The surface of the target that our binder covers has several characters at once. There are helices carrying many acidic side chains, a loop where a lysine leads into two prolines and a threonine, and a short strand with a greasy isoleucine and an arginine. The target is a zinc-binding protein from the Terrabacteria group, perhaps only one domain of it. The binder is a nanobody. Everything here, structures and outcomes alike, is computed; nothing has been measured at the bench.

Here is the target: MDDRKVYVIPCSGIGKATASVGREATYRVVEDERPGCADTICLGLLTLGDEEAEAKLQEADVITIDGCAKDCARKNVEASGKPPTISHRVHDYLKEHRDLKPETVLDIGEGGRKLADVIAADIAEEIDELRNECGDPCAGEDE
And here is the starting nanobody, numbered straight along the chain: QVQLQESGGGLVQAGGSLRLSCAASGNTSRIYDMGWYRQAPGKEREFVAAIYRNGDTLYADSVKGRFTISRDNAKNTVYLQMNSLKPEDTAVYYCASRAGRYWGQGTQVTVSS

The predicted pose of the binder on its target:
Amino acid sequence: MDDRKVYVIPCSGIGKATASVGREATYRVVEDERPGCADTICLGLLTLGDEEAEAKLQEADVITIDGCAKDCARKNVEASGKPPTISHRVHDYLKEHRDLKPETVLDIGEGGRKLADVIAADIAEEIDELRNECGDPCAGEDE
Amino acid sequence: QVQLQESGGGLVQAGGSLRLSCAASGNTSRIYDMGWYRQAPGKEREFVAAIYRNGDTLYADSVKGRFTISRDNAKNTVYLQMNSLKPEDTAVYYCASRAGRYWGQGTQVTVSS
């Protein structure tokens, strides 16, 4: 594949501000940091067993971001028979950045937005590493 | 940069047991999830087991109930206890982090009938 994407899949939870942070970080990566190199998959399609969504999980690297203890994004990817390439929890970032606490589910505030920036930057670096380590014969042609 | 070193492979008869070890070294501060994959001759590398930072585990259906993954955080070491081994378990076993971003060199496991 000449155009290999990394899929970033956030938790779809609506009851936690940390889930909202994960979704914000995902949009930052897909739209701002690595457009064209990263995309996302609706977690609801995975829950429904959509064949196209499951095929993408089989063929591509997958990064999950979970904002609650249920680890819904991770577990939906695991249902395909293997773990995500990388699994993140927003809580682990919050432990390292306690001053960046998100405010509410609907408005994560300045702290939540800065936390999303930290997470997005980290994921963007991971995407670069995954793409650079690809042994795909077409990877060098993209330069 | 992370290095992964497997040990514990070998030859064992069907029904036997073997314990693999994987030591992680280098920049391990952000390497929490670890696992095992295997590759039999002529086949693609397949997932075997994973252990997450919080202690949760995941197993391939073909090994569930027979294999146990565990971790010693103090030693940065992950183990794969393999019981009730079958000839179909014969493969090179690879320790991995981030689902294959970092790999060890592999250790051969051969199960004879």

Look at what this starting model does. In CDR2, the binder's Y52 packs on the target's R74, E78 and P83 and hydrogen-bonds to E78, while D56 forms a salt bridge with R74. L58 rests on E78, K82 and P83. In CDR3, R98 pairs with E129, and R101 pairs with E129 and E133. This is our first reference, and each step changes one or more binder residues in the current reference.

The first step combines D56E, L58G and R98P. So the acid facing R74 gets longer, the greasy contact with the K82-P83 loop is removed, and the arginine that pairs with E129 becomes proline. Together they are predicted to weaken binding, and the reference stays. The model gives no trustworthy placement for the new residues. Losing the charge at 98 or the greasy side chain at 58 may well hurt, but this step can't separate them.

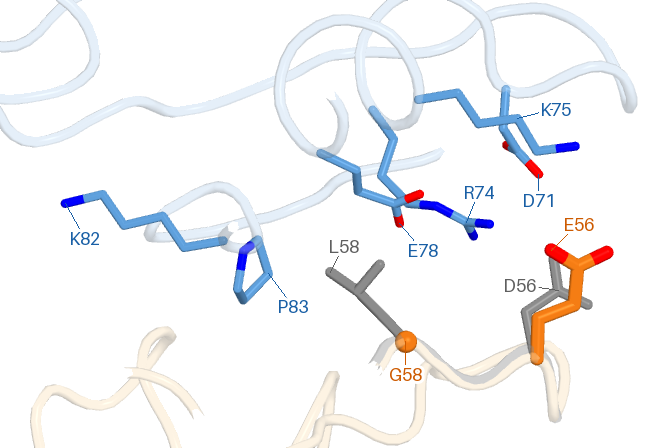
D56E and L58G, with the old side chains in gray, the new ones in orange and target residues including R74, E78 and P83 in blue, the variant laid onto the earlier design's pose. These views use one predicted model apiece and draw its polar contacts as dashes; only those that persist from model to model count as bonds in the text.

Next come D33N and Y52F. D33, in CDR1, only grazes the target's S87; Y52 has the packing and the hydrogen bond to E78 that we just saw. How does the pair do? Predicted affinity is lower, and the reference is kept. The new contacts can't be read reliably. Phenylalanine keeps the aromatic ring but has no hydroxyl, so the lost hydrogen bond to E78 is a plausible cause, though D33N changes too.

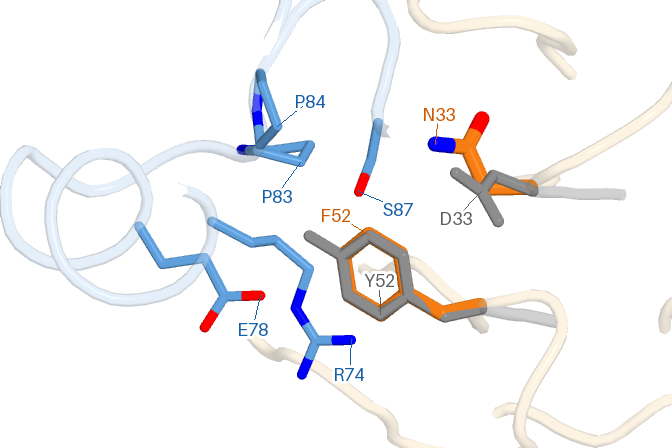
Y52F and D33N near the target's R74, E78, P83, P84 and S87, with the variant laid onto the earlier design's pose.

This step stays in CDR2, with Y52S, R53N and N54Y. Y52 is as before, R53 packs on and pairs with the target's D92, and N54 lightly meets D71, R74 and R89. The modelled interaction gets weaker, so nothing is carried forward. Again there is no dependable pose. Serine is too small to replace tyrosine's broad packing, which may be part of the story, but R53N also gives up a charge.

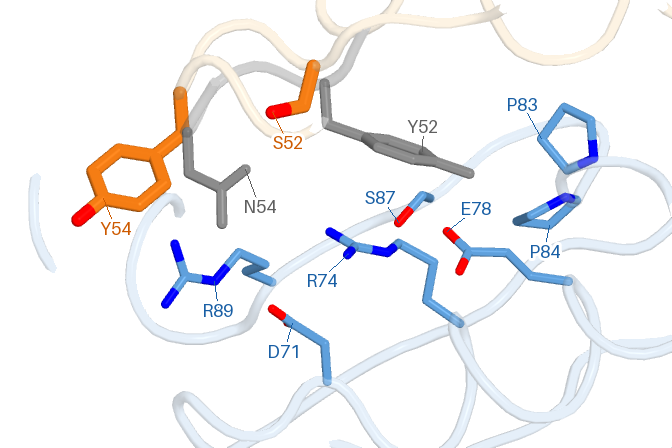
N54Y and Y52S beside target residues including R74, E78, P83 and R89, with the variant laid onto the earlier design's pose.

Now a single edit, R101T. The arginine packs on E129, L130 and E133 and makes salt bridges with both glutamates. Predicted affinity hardly moves, and the reference remains in place. T101 keeps only the packing on L130. So those salt bridges seem to add little in this setting, perhaps because the charged partners give up water to form them.

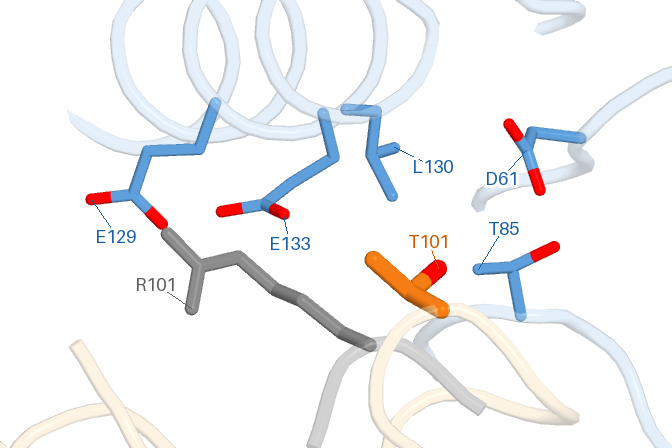
R101T beside the target's D61, T85, E129, L130 and E133.

The neighbouring position gets Y102R. The tyrosine does little more than brush E129. This edit is predicted to strengthen binding, and it gives us a new reference. R102 forms a salt bridge with E133, while R101 shifts its attention: it now packs on and pairs with D61 and hydrogen-bonds to the backbone of L130, giving up its packing on E129. Added positive charge plausibly suits this acidic patch.

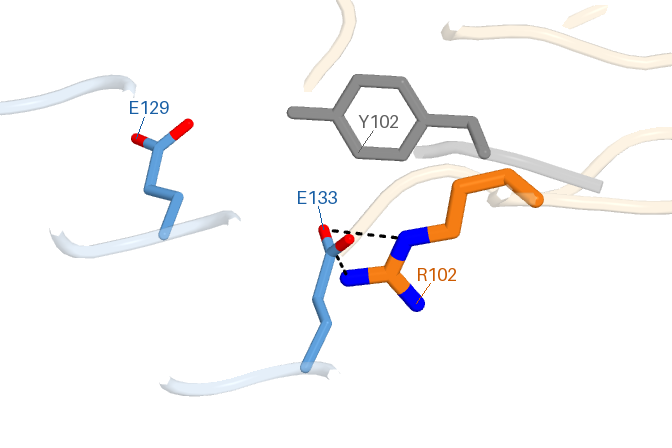
Y102R facing the target's E129 and E133.

With R102 in place, R101T comes round again. R101 now packs on D61 and T85, pairs with D61, and reaches the backbone of L130. This time the edit is predicted to weaken binding, and the reference holds. T101 comes only lightly near E133. The likely reason is the lost charge pairing with D61. The same edit can evidently fare differently once its neighbour changes.

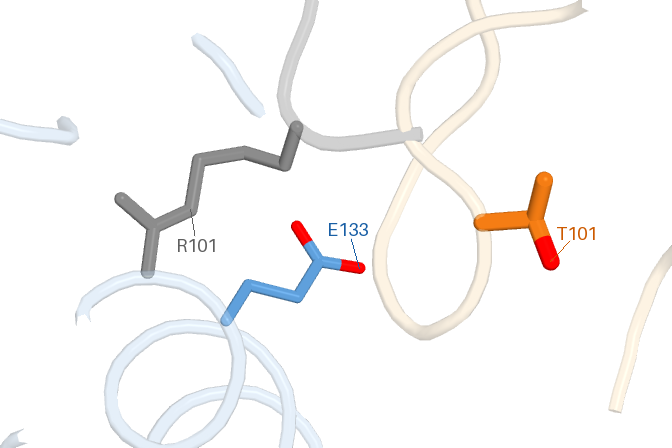
R101T near the target's E133, with the old binder laid onto the new pose.

R101T appears once more, now joined by S29W and D33T. S29 has no steady contact with the target, D33 grazes S87, and R101 is as in the previous step. Predicted affinity is higher, and all three edits enter the reference. The whole pose shifts. T33 packs on P83 and T85, its side chain hydrogen-bonds to the backbone of P84 and T85, and its backbone pairs with that of T85. T28 reaches E129 and E133, and I31 packs on I86. In exchange, R30 loses its salt bridge with D122 and F47 its packing on K82 and P83. W29 still finds no steady contact, and T101 barely meets D61. A small, polar threonine seems to suit the proline loop, though the combination doesn't prove that T33 drives the gain.

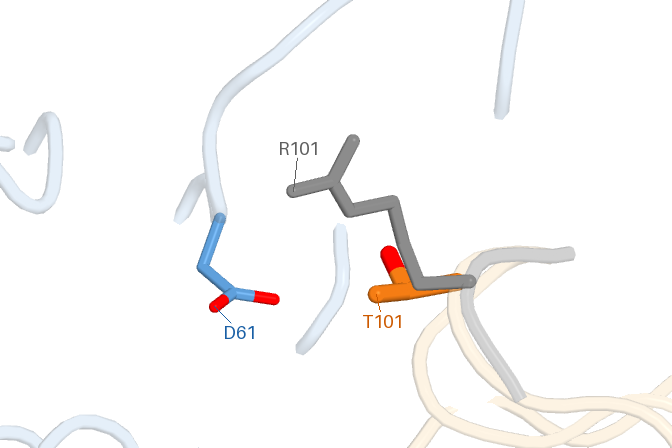
R101T near the target's D61, with the old binder laid onto the new pose.

In this shifted pose Y52 packs on R74, P83, P84 and S87 and still hydrogen-bonds to E78. The edit is Y52L, on its own. The modelled interaction gets much weaker, and the reference is unchanged. No reliable contacts replace the old ones. Leucine is greasy, but it has neither the aromatic ring nor the hydroxyl, so greasiness alone appears not to be enough here.

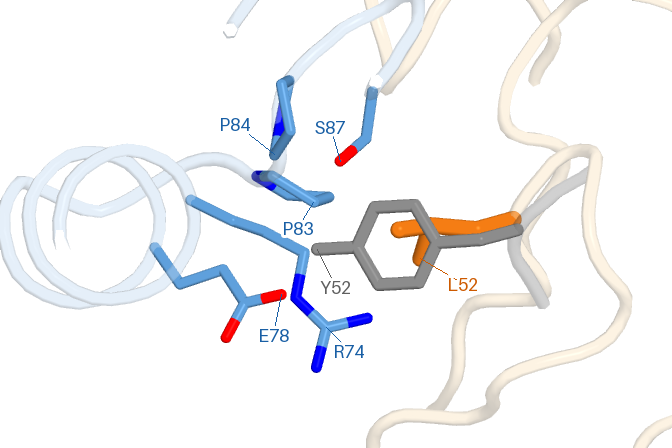
Y52L among the target's R74, E78, P83, P84 and S87.

Now take Y52F, D56T and R98T together. Y52 is as just described. D56 pairs with R74 and R89, and R98 pairs with D61 and E133 while packing on T85 and L130. Predicted affinity is far lower, and the edits are dropped. The variant's placement is uncertain. Two charged side chains become neutral, which probably costs salt bridges on both sides of the interface, but the blame remains shared.

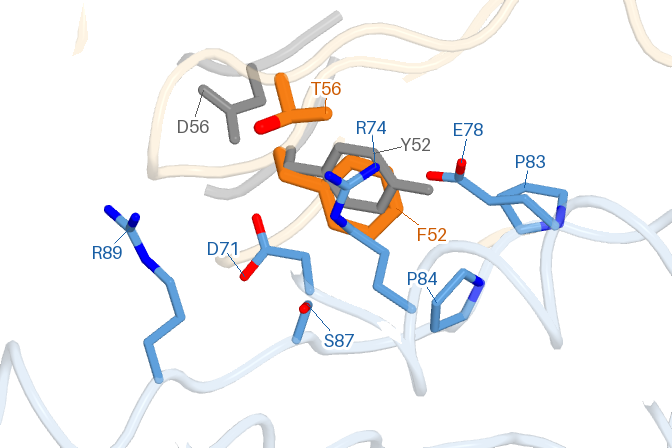
Y52F and D56T near target residues including R74, E78, P83 and R89.

T33S and D56T make up the next step. T33 holds the proline loop through its packing and hydrogen bonds, and D56 faces R74 and R89. The pair is predicted to weaken binding greatly, so the reference stands. No clear pose survives to be read. Serine keeps a hydroxyl, while threonine at 56 loses the negative charge, so the lost salt bridges are a reasonable suspicion rather than a verdict.

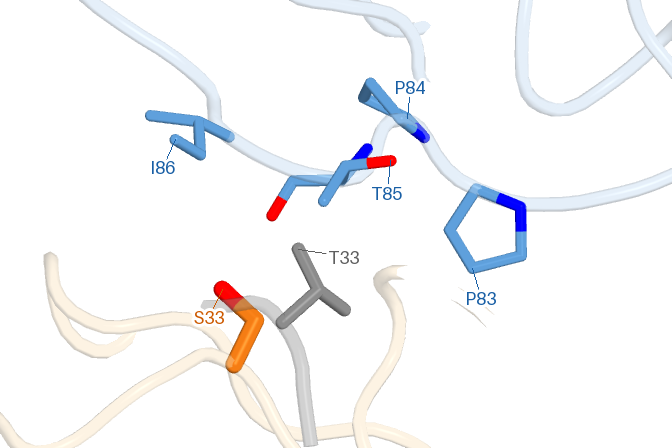
T33S near the target's P83, P84, T85 and I86, with the variant laid onto the earlier design's pose.

Next are Y32F, N54S and A99G. Y32 packs on I86, L130 and E133 and hydrogen-bonds to E133; N54 lightly meets R74 and R89; A99 packs on P83. Together they are predicted to strengthen binding, and they join the reference. F32 packs on T85, I86 and L130, S54 just grazes R74, and G99 lies lightly along the loop from K82 to T85. Elsewhere, F47 packs on P83 again, the backbone of R98 hydrogen-bonds to T85, and T101 hydrogen-bonds to D61. T33 loses its packing on T85, and D56 its packing on R74. Phenylalanine's greasy ring probably suits I86 and L130, but no single edit can claim the gain.

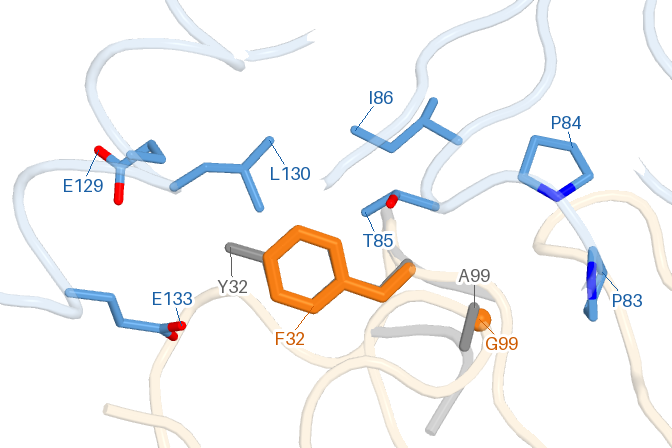
Y32F and A99G near target residues including P83, T85, I86, L130 and E133.

A single edit follows: R98E. R98 pairs with D61 and E133, packs on T85 and L130, and hydrogen-bonds to T85 through its backbone. The modelled interaction gets far weaker, and the reference stays put. This time the pose is readable: E98 keeps the packing and the backbone hydrogen bond, but now sits near D61 and E133 with the same charge as theirs. Repulsion in place of attraction is the likely reason.

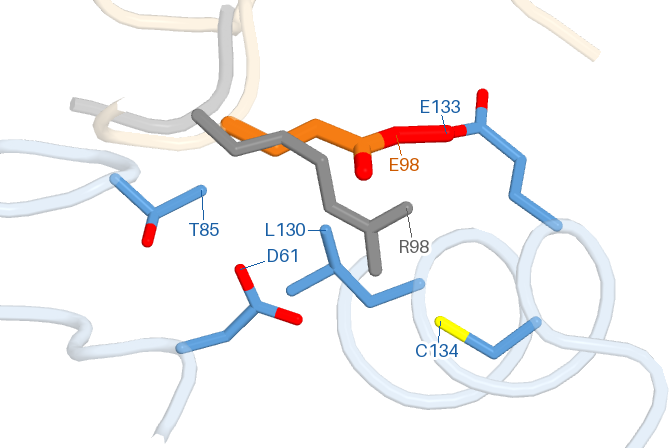
R98E near the target's D61, T85, L130, E133 and C134.

Then T33A, L58M and G100W. T33 packs on P83 and hydrogen-bonds along P84 and T85, L58 packs on E78, and G100 has no steady contact. Predicted affinity drops sharply, and none of the edits is kept. Their placement is unclear. Alanine can't make threonine's side-chain hydrogen bonds, and tryptophan is far bulkier than glycine; either could contribute.

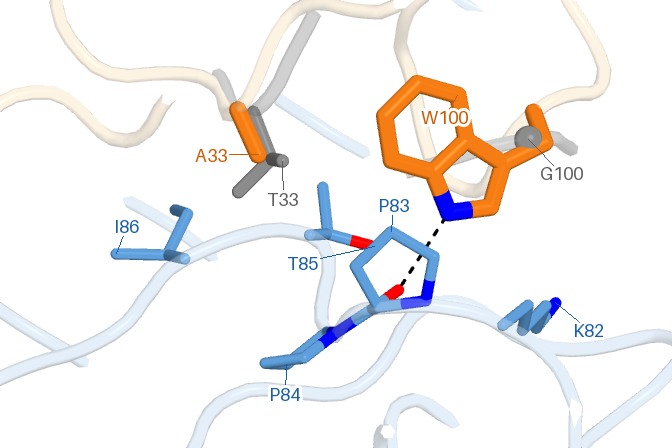
T33A and G100W near the target's K82, P83, P84, T85 and I86.

The next edit is A50E alone, at a CDR2 alanine that lightly touches P83. It is predicted to weaken binding severely, leaving the reference as it was. The model offers no reliable pose. A larger, charged side chain beside a proline is probably a poor exchange for a small, neutral one.

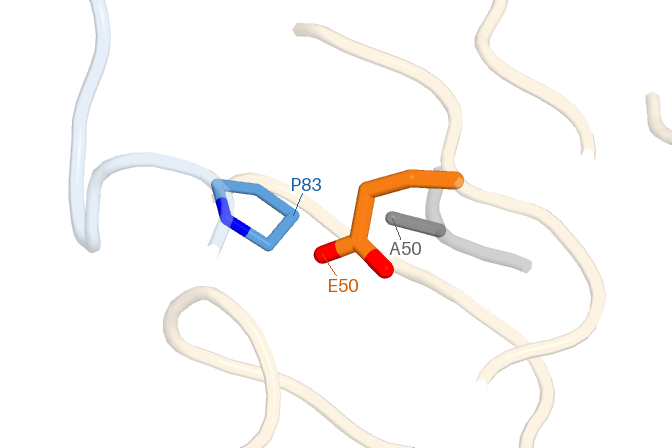
A50E beside the target's P83.

I31L and S54N come together. I31 packs on I86, and S54 grazes R74. Predicted affinity is higher, and both edits become part of the reference. Yet L31 only lightly meets T85 and I86, N54 lightly meets R89, and F32 loses its packing on T85. These contacts don't explain the gain.

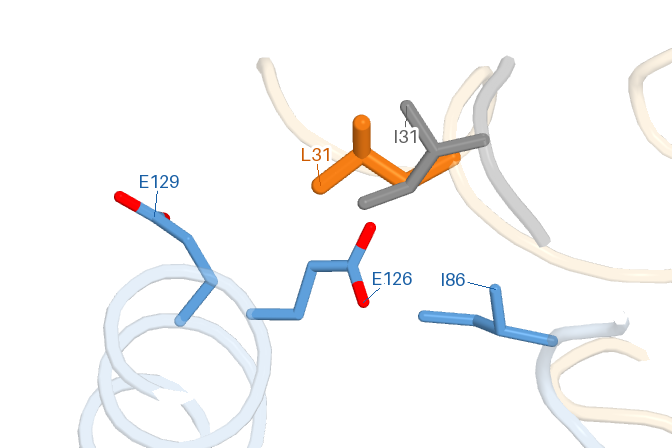
I31L near the target's I86, E126 and E129.

That last reference is the overall best, and its predicted affinity is far higher than the starting design's: QVQLQESGGGLVQAGGSLRLSCAASGNTWRLFTMGWYRQAPGKEREFVAAIYRNGDTLYADSVKGRFTISRDNAKNTVYLQMNSLKPEDTAVYYCASRGGTRWGQGTQVTVSS

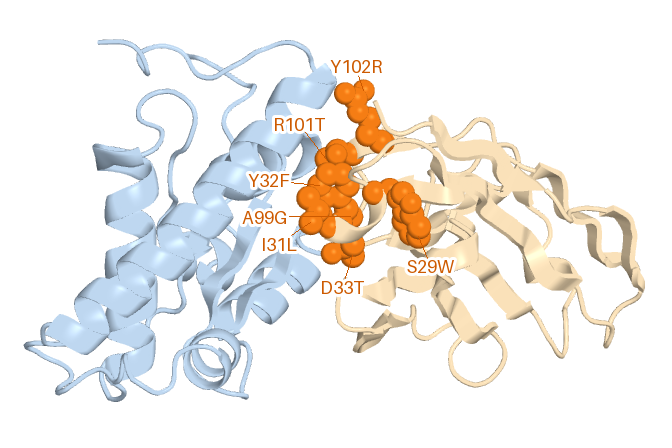
The whole final complex, with the target in pale blue, the binder in pale orange and the side chains that differ from the start as orange spheres.

So what does this target want from a binder? The predictions favor a positive charge at 98, facing D61 and E133. Proline and threonine there both sit in losing combinations, and glutamate loses badly on its own. At 52 they favor tyrosine, which offers a ring for the prolines and a hydrogen bond to E78. Leucine fails alone, while serine and phenylalanine fail in company.

At 56, keep an acid for R74 and R89; aspartate is the safest choice, although its replacements were never tested alone. Threonine at 33 suits the proline loop, and serine and alanine do worse in combinations. A greasy ring at 32 looks welcome against I86 and L130, and leucine at 58 is worth keeping, both with that same doubt.

Position 101 depends on its surroundings: threonine is neutral, harmful or part of a gain. Arginine at 102 helps when it arrives, but it has no listed contact in the final model, so its lasting role is unclear. Above all, avoid placing negative charge near D61 and E133, and avoid a large, charged side chain at 50, beside P83.